# A minibinder against a helical face of ferritin

An arginine stood out on this face of ferritin, offering a charged tip for pairing and a long stem for packing beside a mostly nonpolar surface. The binder was a chain of 67 residues folded into two helices. Nothing was measured in the lab: every structure and effect was computed.

Target sequence: MLSQKLLDALNDQFNYELLSAHYYIAMAAYCADQDLDGFANFFMVQAEEERFHAMKFYNYINEVDGRANLEGISTPKNDFESITDVFQNALSHENSVTKRIYNLMDIAQDEREHATISFLRWFVDEQIEEEASMKTIIKKLERLGNDNHGLFVLDQELGQRVFTPPTN

Starting binder: DDDDDTSAALAALFERFSAELQAFYEAFANNDDFYYGGDGEAGRELLRAFWEAWDAFFAEFRRIRRR

Computed backbone of the complex, before any changes:
């Protein structure tokens, strides 16, 4: 049986992953409004991944005989200064998620909770990829500057992203 | 032209889903079976519908984009 401290932290992260999905939907909506449908696709795939992350936490809480609570979600940021600003906000959000995952890992390690440590390793690895992906796109956008042709090419590239549900 | 139709369709989709999610969060807040530890059928059905709404939303986004 998990400690109440660890169960509460897991439930908080369950709701934070849903909040992440809402953030990325708002970013997708901004990109679609800017007629950047490839960027909209990129963020919509990200939103679908975050919904999947929330489901992983929900299922794990149930598997360890905890009780997940679905909580209200605050309104995400909906207005941005530019597509670069969107990605800077996305990276900042992923940094916050990473810090939260590491805090969960610290709690689990302090309690020697091996099942939760094993569960969280998937997210530790995932966060490395998520931050790297955002950083790479930011660097591409910075190199483009005001190059509209380059932006169109990047938009087409990001439009090829597809959601692939992970297999355990 | 197709881009304009796609943008309008996506805007409508996002607006409808936002309203749908708000309704779900209100329903969850008023469902004692879900929030106060009940294992009742109403709470499980509400959660199933919640996940199905997410699936439908993602599927519709993909359908609109491929037009």
């Amino acid at each position: 049986m998990l400690s109440q401290k660890l169960l509460d932290a897991l439930n908080d992260q369950f709701n934070y992953e849903l909040l992440s999905a809402h953030y990325y939907i708002a970013m997708a909506a901004y990109c679609a409004d800017q007629d950047l449908d490839g960027f909209a696709n990129f963020f919509m795939v990200q939103a679908e991944e975050e919904r999947f992350h929330a489901m992983k936490f929900y299922n794990y809480i149930n598997e360890v005989d905890g009780r997940a609570n679905l909580e209200g979600i605050s309104t995400p940021k909906n207005d941005f200064e530019s597509i670069t600003d969107v990605f800077q906000n996305a990276l900042s959000h992923e940094n916050s998620v990473t810090k939260r995952i590491y805090n969960l890992m610290d709690i689990a390690q302090d309690e020697r909770e091996h099942a939760t440590i094993s569960f969280l390793r998937w997210f530790v690895d995932e966060q490395i990829e998520e931050e790297a992906s955002m950083k790479t796109i930011i660097k591409k956008l910075e190199r483009l500057g005001n190059d509209n042709h380059g932006l169109f090419v990047l938009d087409q590239e990001l439009g090829q992203r597809v959601f692939t549900p992970p297999t355990n | 032209d197709d881009d304009d139709d796609t943008s309008a369709a996506l805007a409508a989709l996002f607006e409808r889903f936002s309203a749908e999610l708000q309704a779900f969060y209100e329903a969850f807040a008023n469902n004692d079976d879900f929030y106060y530890g009940g294992d009742g059928e109403a709470g499980r059905e509400l959660l199933r519908a919640f996940w199905e709404a997410w699936d439908a939303f993602f599927a519709e986004f993909r359908r609109i984009r491929r037009r």

The binder's first helix ran past target A32, I25 and H22 toward the loop around L70, while its second surrounded that arginine, R51. Each step made replacements in the best design so far, called the parent.

## Step 1: W54F+R62F+R65H

The binder carrying W54F+R62F+R65H was predicted to bind far more weakly than the parent. In the second helix, W54 had covered target A21, H22, I25 and R51, R62 had paired with target E48, and R65 had hydrogen-bonded to target N41. The variant could not be placed reliably, and no single replacement could be blamed.

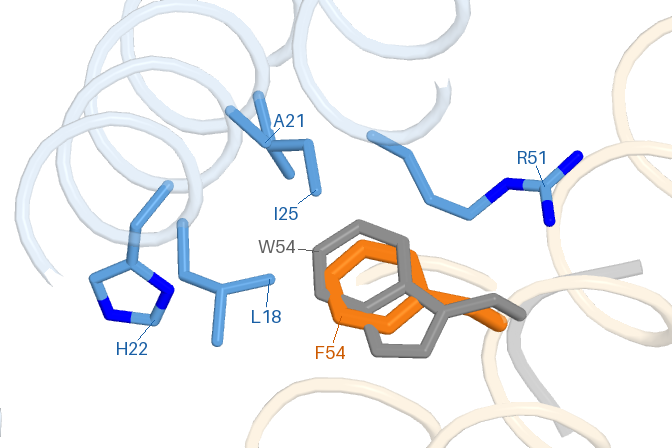
W54F is shown with the old side chain gray, the new one orange, and target A21, H22, I25 and R51 blue. In every panel, a dashed line is a polar contact in that particular model; the description keeps to bonds found in a majority of the models.

## Step 2: L47E

Modeling suggested that, upon L47E, the binder roughly retained its affinity. The second-helix leucine had rested against target Y58. Glutamate kept that contact and added a hydrogen bond, perhaps offsetting the cost of partly burying a charge. The parent stayed.

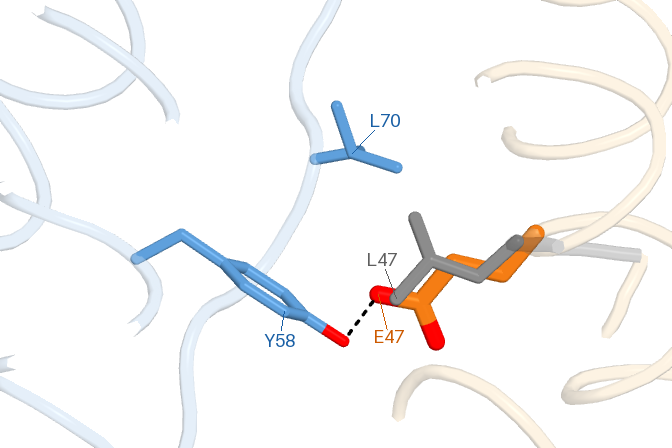
L47E is shown with target Y58 and L70.

## Step 3: F61L

The F61L variant, set against the parent, was predicted to bind far more weakly. F61, late in the second helix, had lain against target N41 and M44. With leucine no dependable pose emerged, suggesting that this patch needed the ring's broader surface.

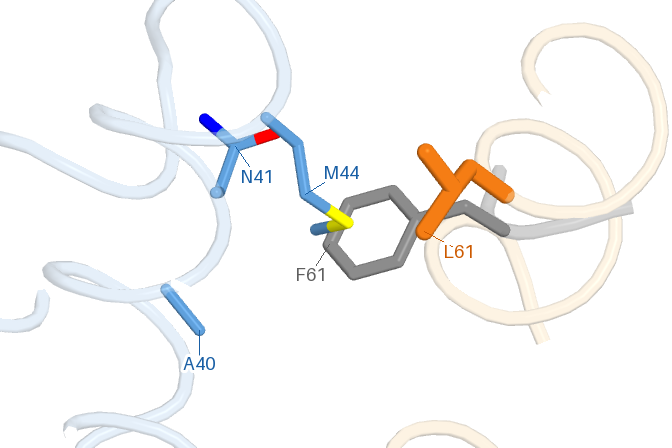
F61L is shown with target A40, N41 and M44.

## Step 4: W51L

Carrying W51L, the binder underperformed the parent in predicted binding. The second-helix tryptophan had spanned target F14, L18, R51 and M55, with a backbone hydrogen bond to R51. Leucine reached only M55, and binder L21 also lost target H22. The smaller side chain probably left this patch underfilled.

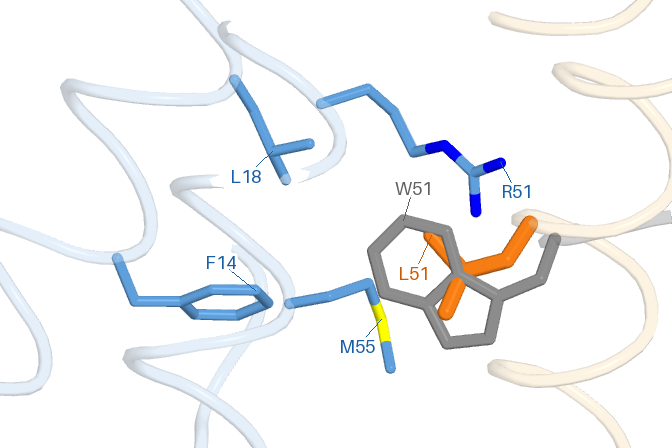
W51L is shown with target F14, L18, R51 and M55.

## Step 5: L21Q+Y35F+F57Y

Modeling suggested a large loss of affinity upon L21Q+Y35F+F57Y. Binder L21 had touched target H22 and binder F57 had covered target I25 and M44, while Y35 had no steady partner. Burying new polar groups may have been costly, but the pose was too uncertain to tell.

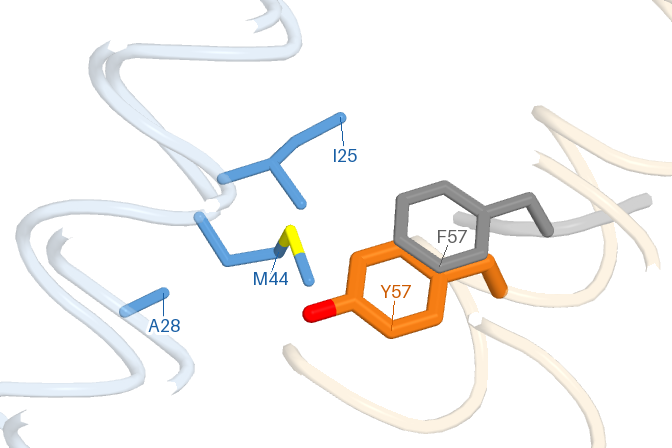
F57Y is shown with target I25, A28 and M44, the variant laid onto the parent's pose.

## Step 6: R65H

Compared with the parent, the R65H variant was expected to bind more weakly. Near the second helix's end, histidine still touched target N41 but lost arginine's hydrogen bond, plausibly for lack of reach. The backbone hydrogen bond from binder W51 to target R51 also disappeared.

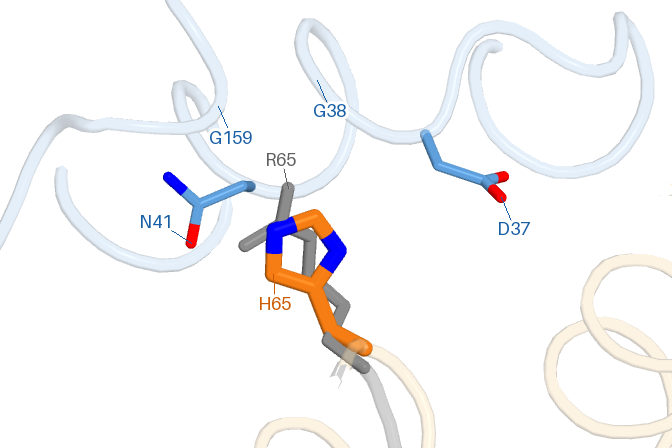
R65H is shown with target D37, G38, N41 and G159.

## Step 7: F14N+L21V+Y25E

The binder carrying F14N+L21V+Y25E fell far below the parent in predicted binding. Along the first helix, F14 had covered target I25, A28, A29 and M44, L21 had met target H22, and Y25 had bridged H22 and the target's L70 loop. No reliable pose remained, possibly because so much nonpolar surface went at once.

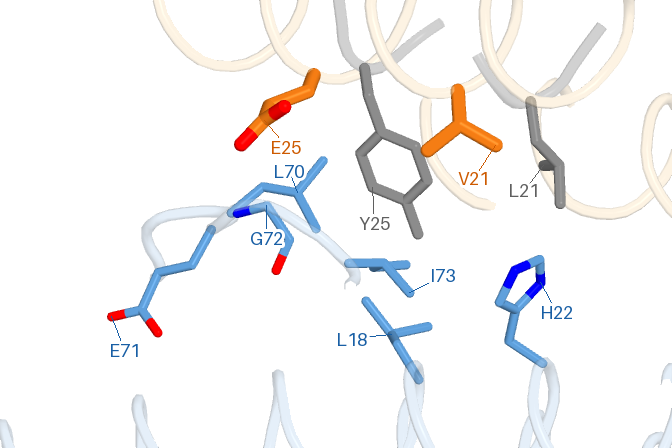
Y25E and L21V are shown with target H22, L70, G72 and I73.

## Step 8: L10A

Upon L10A, the binder lost much of its modeled affinity. L10, early in the first helix, had leaned on target A32, and the alanine variant had no trustworthy placement. That modest contact did not readily explain so large an effect.

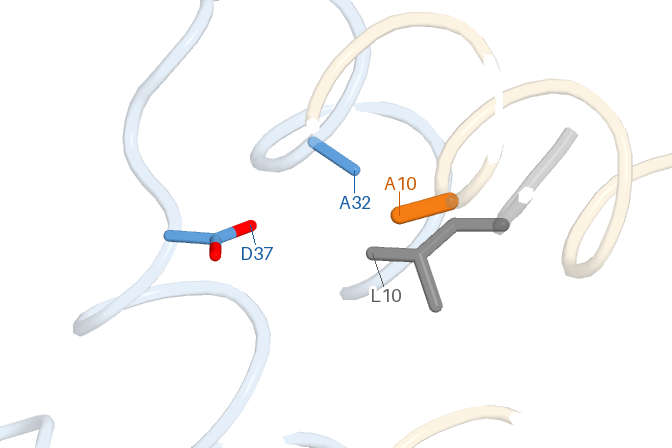
L10A is shown with target A32 and D37.

## Step 9: G37W+F58W+R65H

Against the parent, the G37W+F58W+R65H variant was predicted to bind far more weakly. Binder loop residue G37 had made a backbone hydrogen bond to target R67, and F58 had nestled among target M44, A47, E48 and R51. The new pose was uncertain. The tryptophans may have strained the loop or crowded the interface, though R65H was already unfavorable alone.

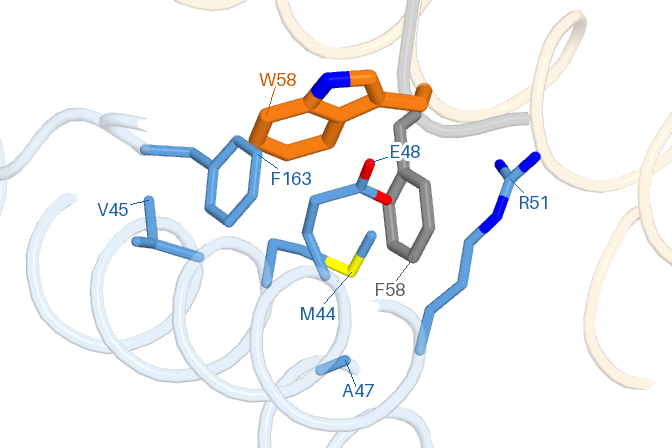
F58W is shown with target M44, A47, E48 and R51.

## Step 10: Y35F

The binder carrying Y35F roughly matched the parent in predicted binding. At the first helix's end, tyrosine had lacked a steady partner, whereas phenylalanine met target R67, A68 and N69 and made a backbone hydrogen bond to R67. Binder F34 lost target L70, perhaps canceling the gain. The replacement was dropped.

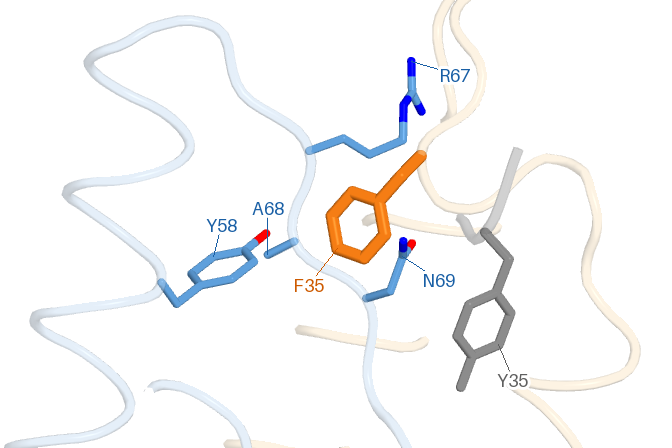
Y35F is shown with target R67, A68 and N69, the old binder laid onto the new pose.

## Step 11: L47I

Modeling suggested that, upon L47I, the binder gained affinity. Isoleucine still rested on target Y58, and binder W51 now reached that ring too. Since glutamate had been tolerated here, the branched shape may have mattered more than hydrophobicity. This variant became the parent.

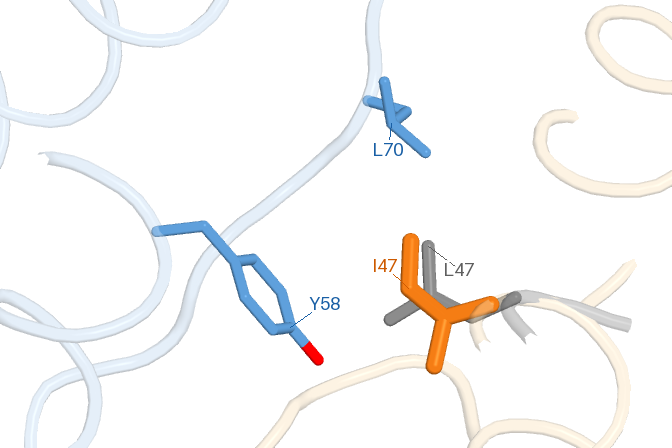
L47I is shown with target Y58 and L70.

## Step 12: D5E+L21M+W51F

The D5E+L21M+W51F variant was predicted to bind more tightly than the parent, and replaced it. Binder position 5 still had no steady partner, and methionine kept leucine's contact with target H22. F51 gave up target L18 but held F14, R51, M55 and Y58, suggesting that a smaller ring could serve where leucine had not. The gain could not be assigned to any one replacement.

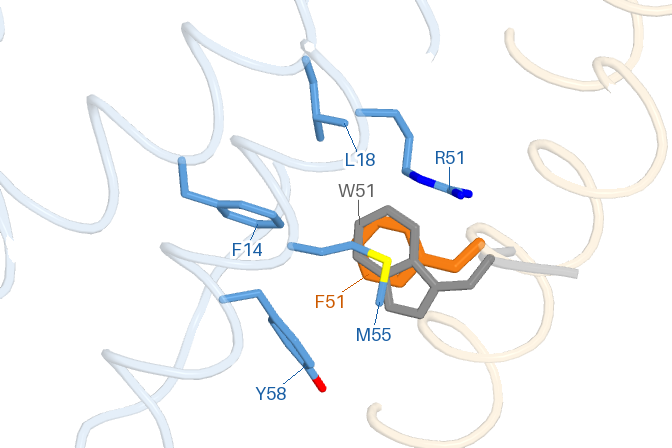
W51F is shown with target F14, L18, R51, M55 and Y58.

## Step 13: M21E+Y36F+W54L

Carrying M21E+Y36F+W54L, the binder greatly underperformed the parent in predicted binding. Its E21 added a hydrogen bond to target H22, but its Y25 lost one there, and F36 let go of target R67. L54 kept only target R51, giving up A21, H22 and I25. Disruption around H22 was a plausible cause.

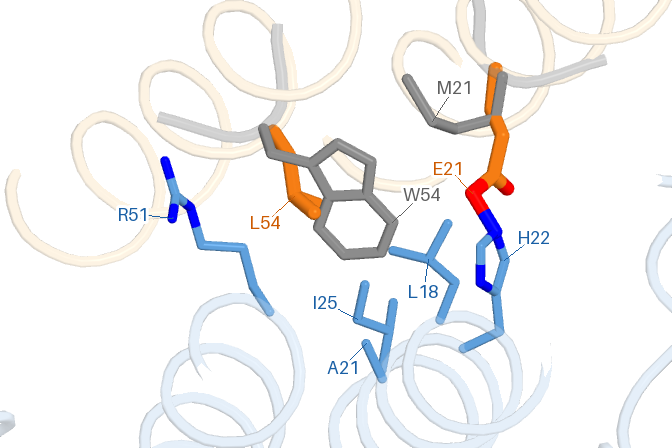
W54L and M21E are shown with target A21, H22, I25 and R51.

## Step 14: S7H

Modeled affinity was about unchanged upon S7H. Serine, near the binder's start, had only grazed target D35, and histidine settled against target D33 instead. This edge contact apparently added little, and the parent stayed.

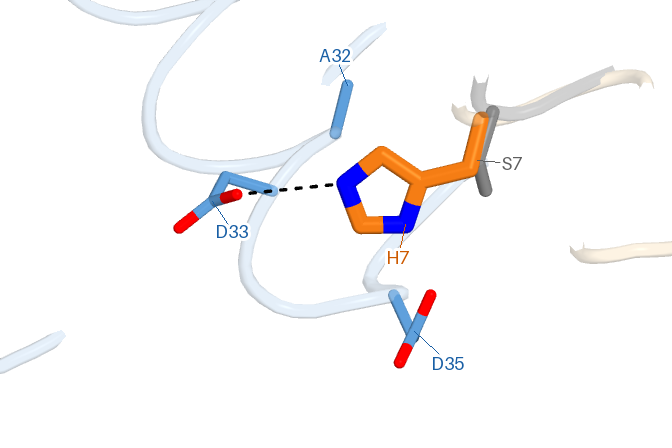
S7H is shown with target A32, D33 and D35.

## Step 15: Y36F

The Y36F variant and the parent were expected to bind about equally, so tyrosine remained. Removing the hydroxyl ended this first-helix residue's contact with target R67 at no evident cost. That pointed to M21E, W54L or both behind the loss in step 13.

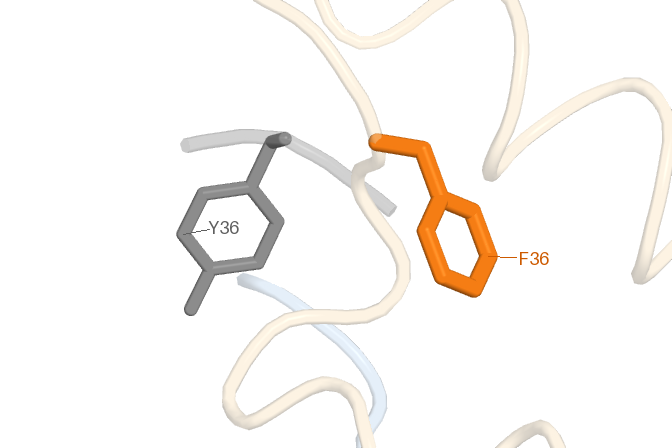
Y36F is shown with the old binder laid onto the new pose and no target residue near enough to draw.

## Step 16: L10F+F17A+F28A

The binder carrying L10F+F17A+F28A trailed the parent by far in predicted binding. In the first helix, F10 met target A32 and A28 still touched target L70, but A17 lost target I25. Binder Y25 also lost its hydrogen bond to target H22. Removing the rings may have loosened the helix's fit, although neither removal was tested alone.

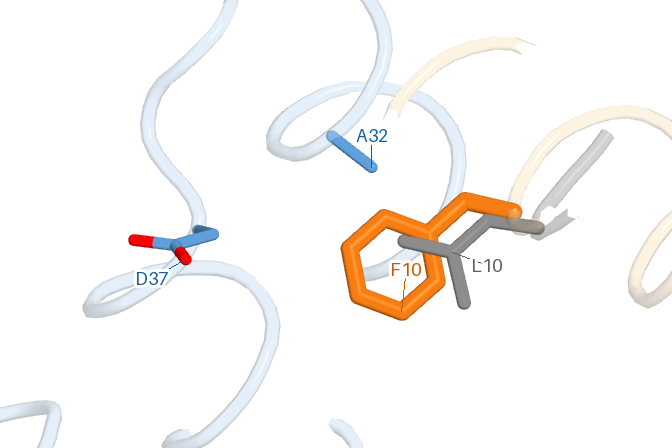
L10F is shown with target A32 and D37.

## Step 17: D32R

Modeling indicated a gain in affinity upon D32R, which was carried forward. The first-helix aspartate had no steady partner, and arginine merely brushed target N69. However, binder Y36 and D39 gained backbone hydrogen bonds to target R67, while binder Y35 lost its contact there. The benefit may have been indirect, through a resettling of the binder's turn.

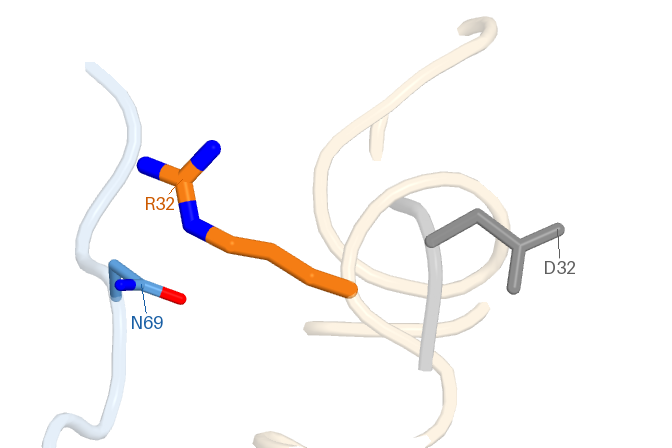
D32R is shown with target N69.

## Step 18: Y25S

Beside the parent, the Y25S variant was predicted to bind far more weakly. The first-helix tyrosine had hydrogen-bonded to target H22 while lying against L70 and G72. Serine bonded to the backbone of target I73 instead, and was probably too short to span the target's helix and loop.

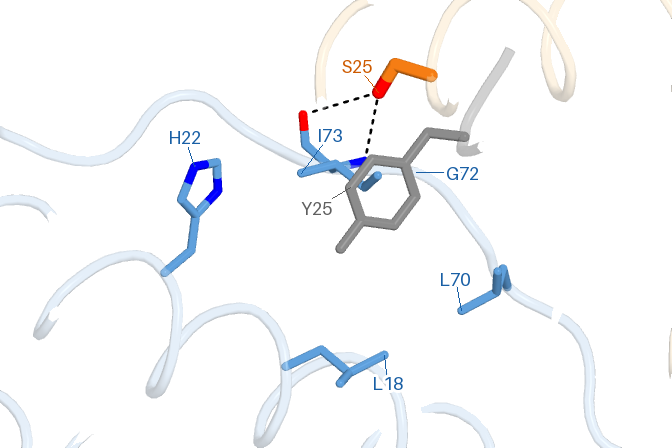
Y25S is shown with target H22, L70, G72 and I73.

## The design carrying D5E+L21M+D32R+L47I+W51F

The best design came from step 17. It had a confidently modeled interface and was predicted to bind far better than the starting binder.

Final binder: DDDDETSAALAALFERFSAEMQAFYEAFANNRDFYYGGDGEAGRELIRAFFEAWDAFFAEFRRIRRR

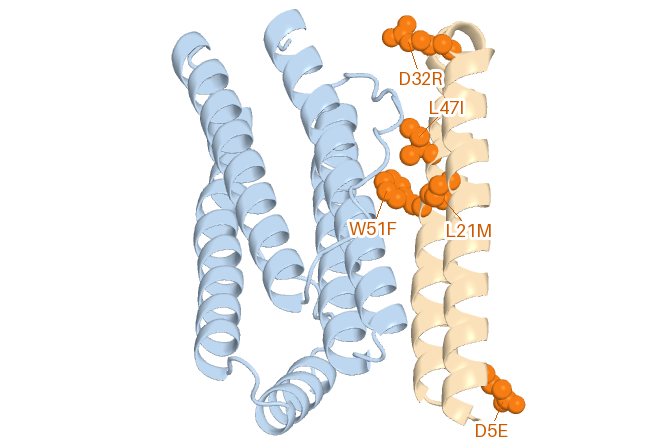
The final complex is shown with ferritin pale blue, the binder pale orange and the replaced side chains as orange spheres.

## What this target wants from a binder

The predictions favored broad aromatic cover of ferritin's helices. Single replacements supported binder Y25 between target H22 and L70, F61 over target N41 and M44, and a ring at binder position 51 beside target R51 and M55. They also favored binder L10 by target A32, I47 on target Y58, and the long, hydrogen-bonding R65 by target N41. Arginine was preferred to aspartate at binder position 32, near the turn whose backbone engaged target R67.

Binder F14, F17, W54, F57 and F58 covered the surface around target I25 and M44, but were changed only in groups, so their individual importance remained an inference. The salt bridges from binder D55 and R62 to target R51 and E48 were never tested in isolation either.

The predictions disfavored trading interface rings for small or aliphatic side chains, and shortening binder L10 or R65. New contacts at the rim, as at binder positions 7 and 35, were not enough to improve predicted binding.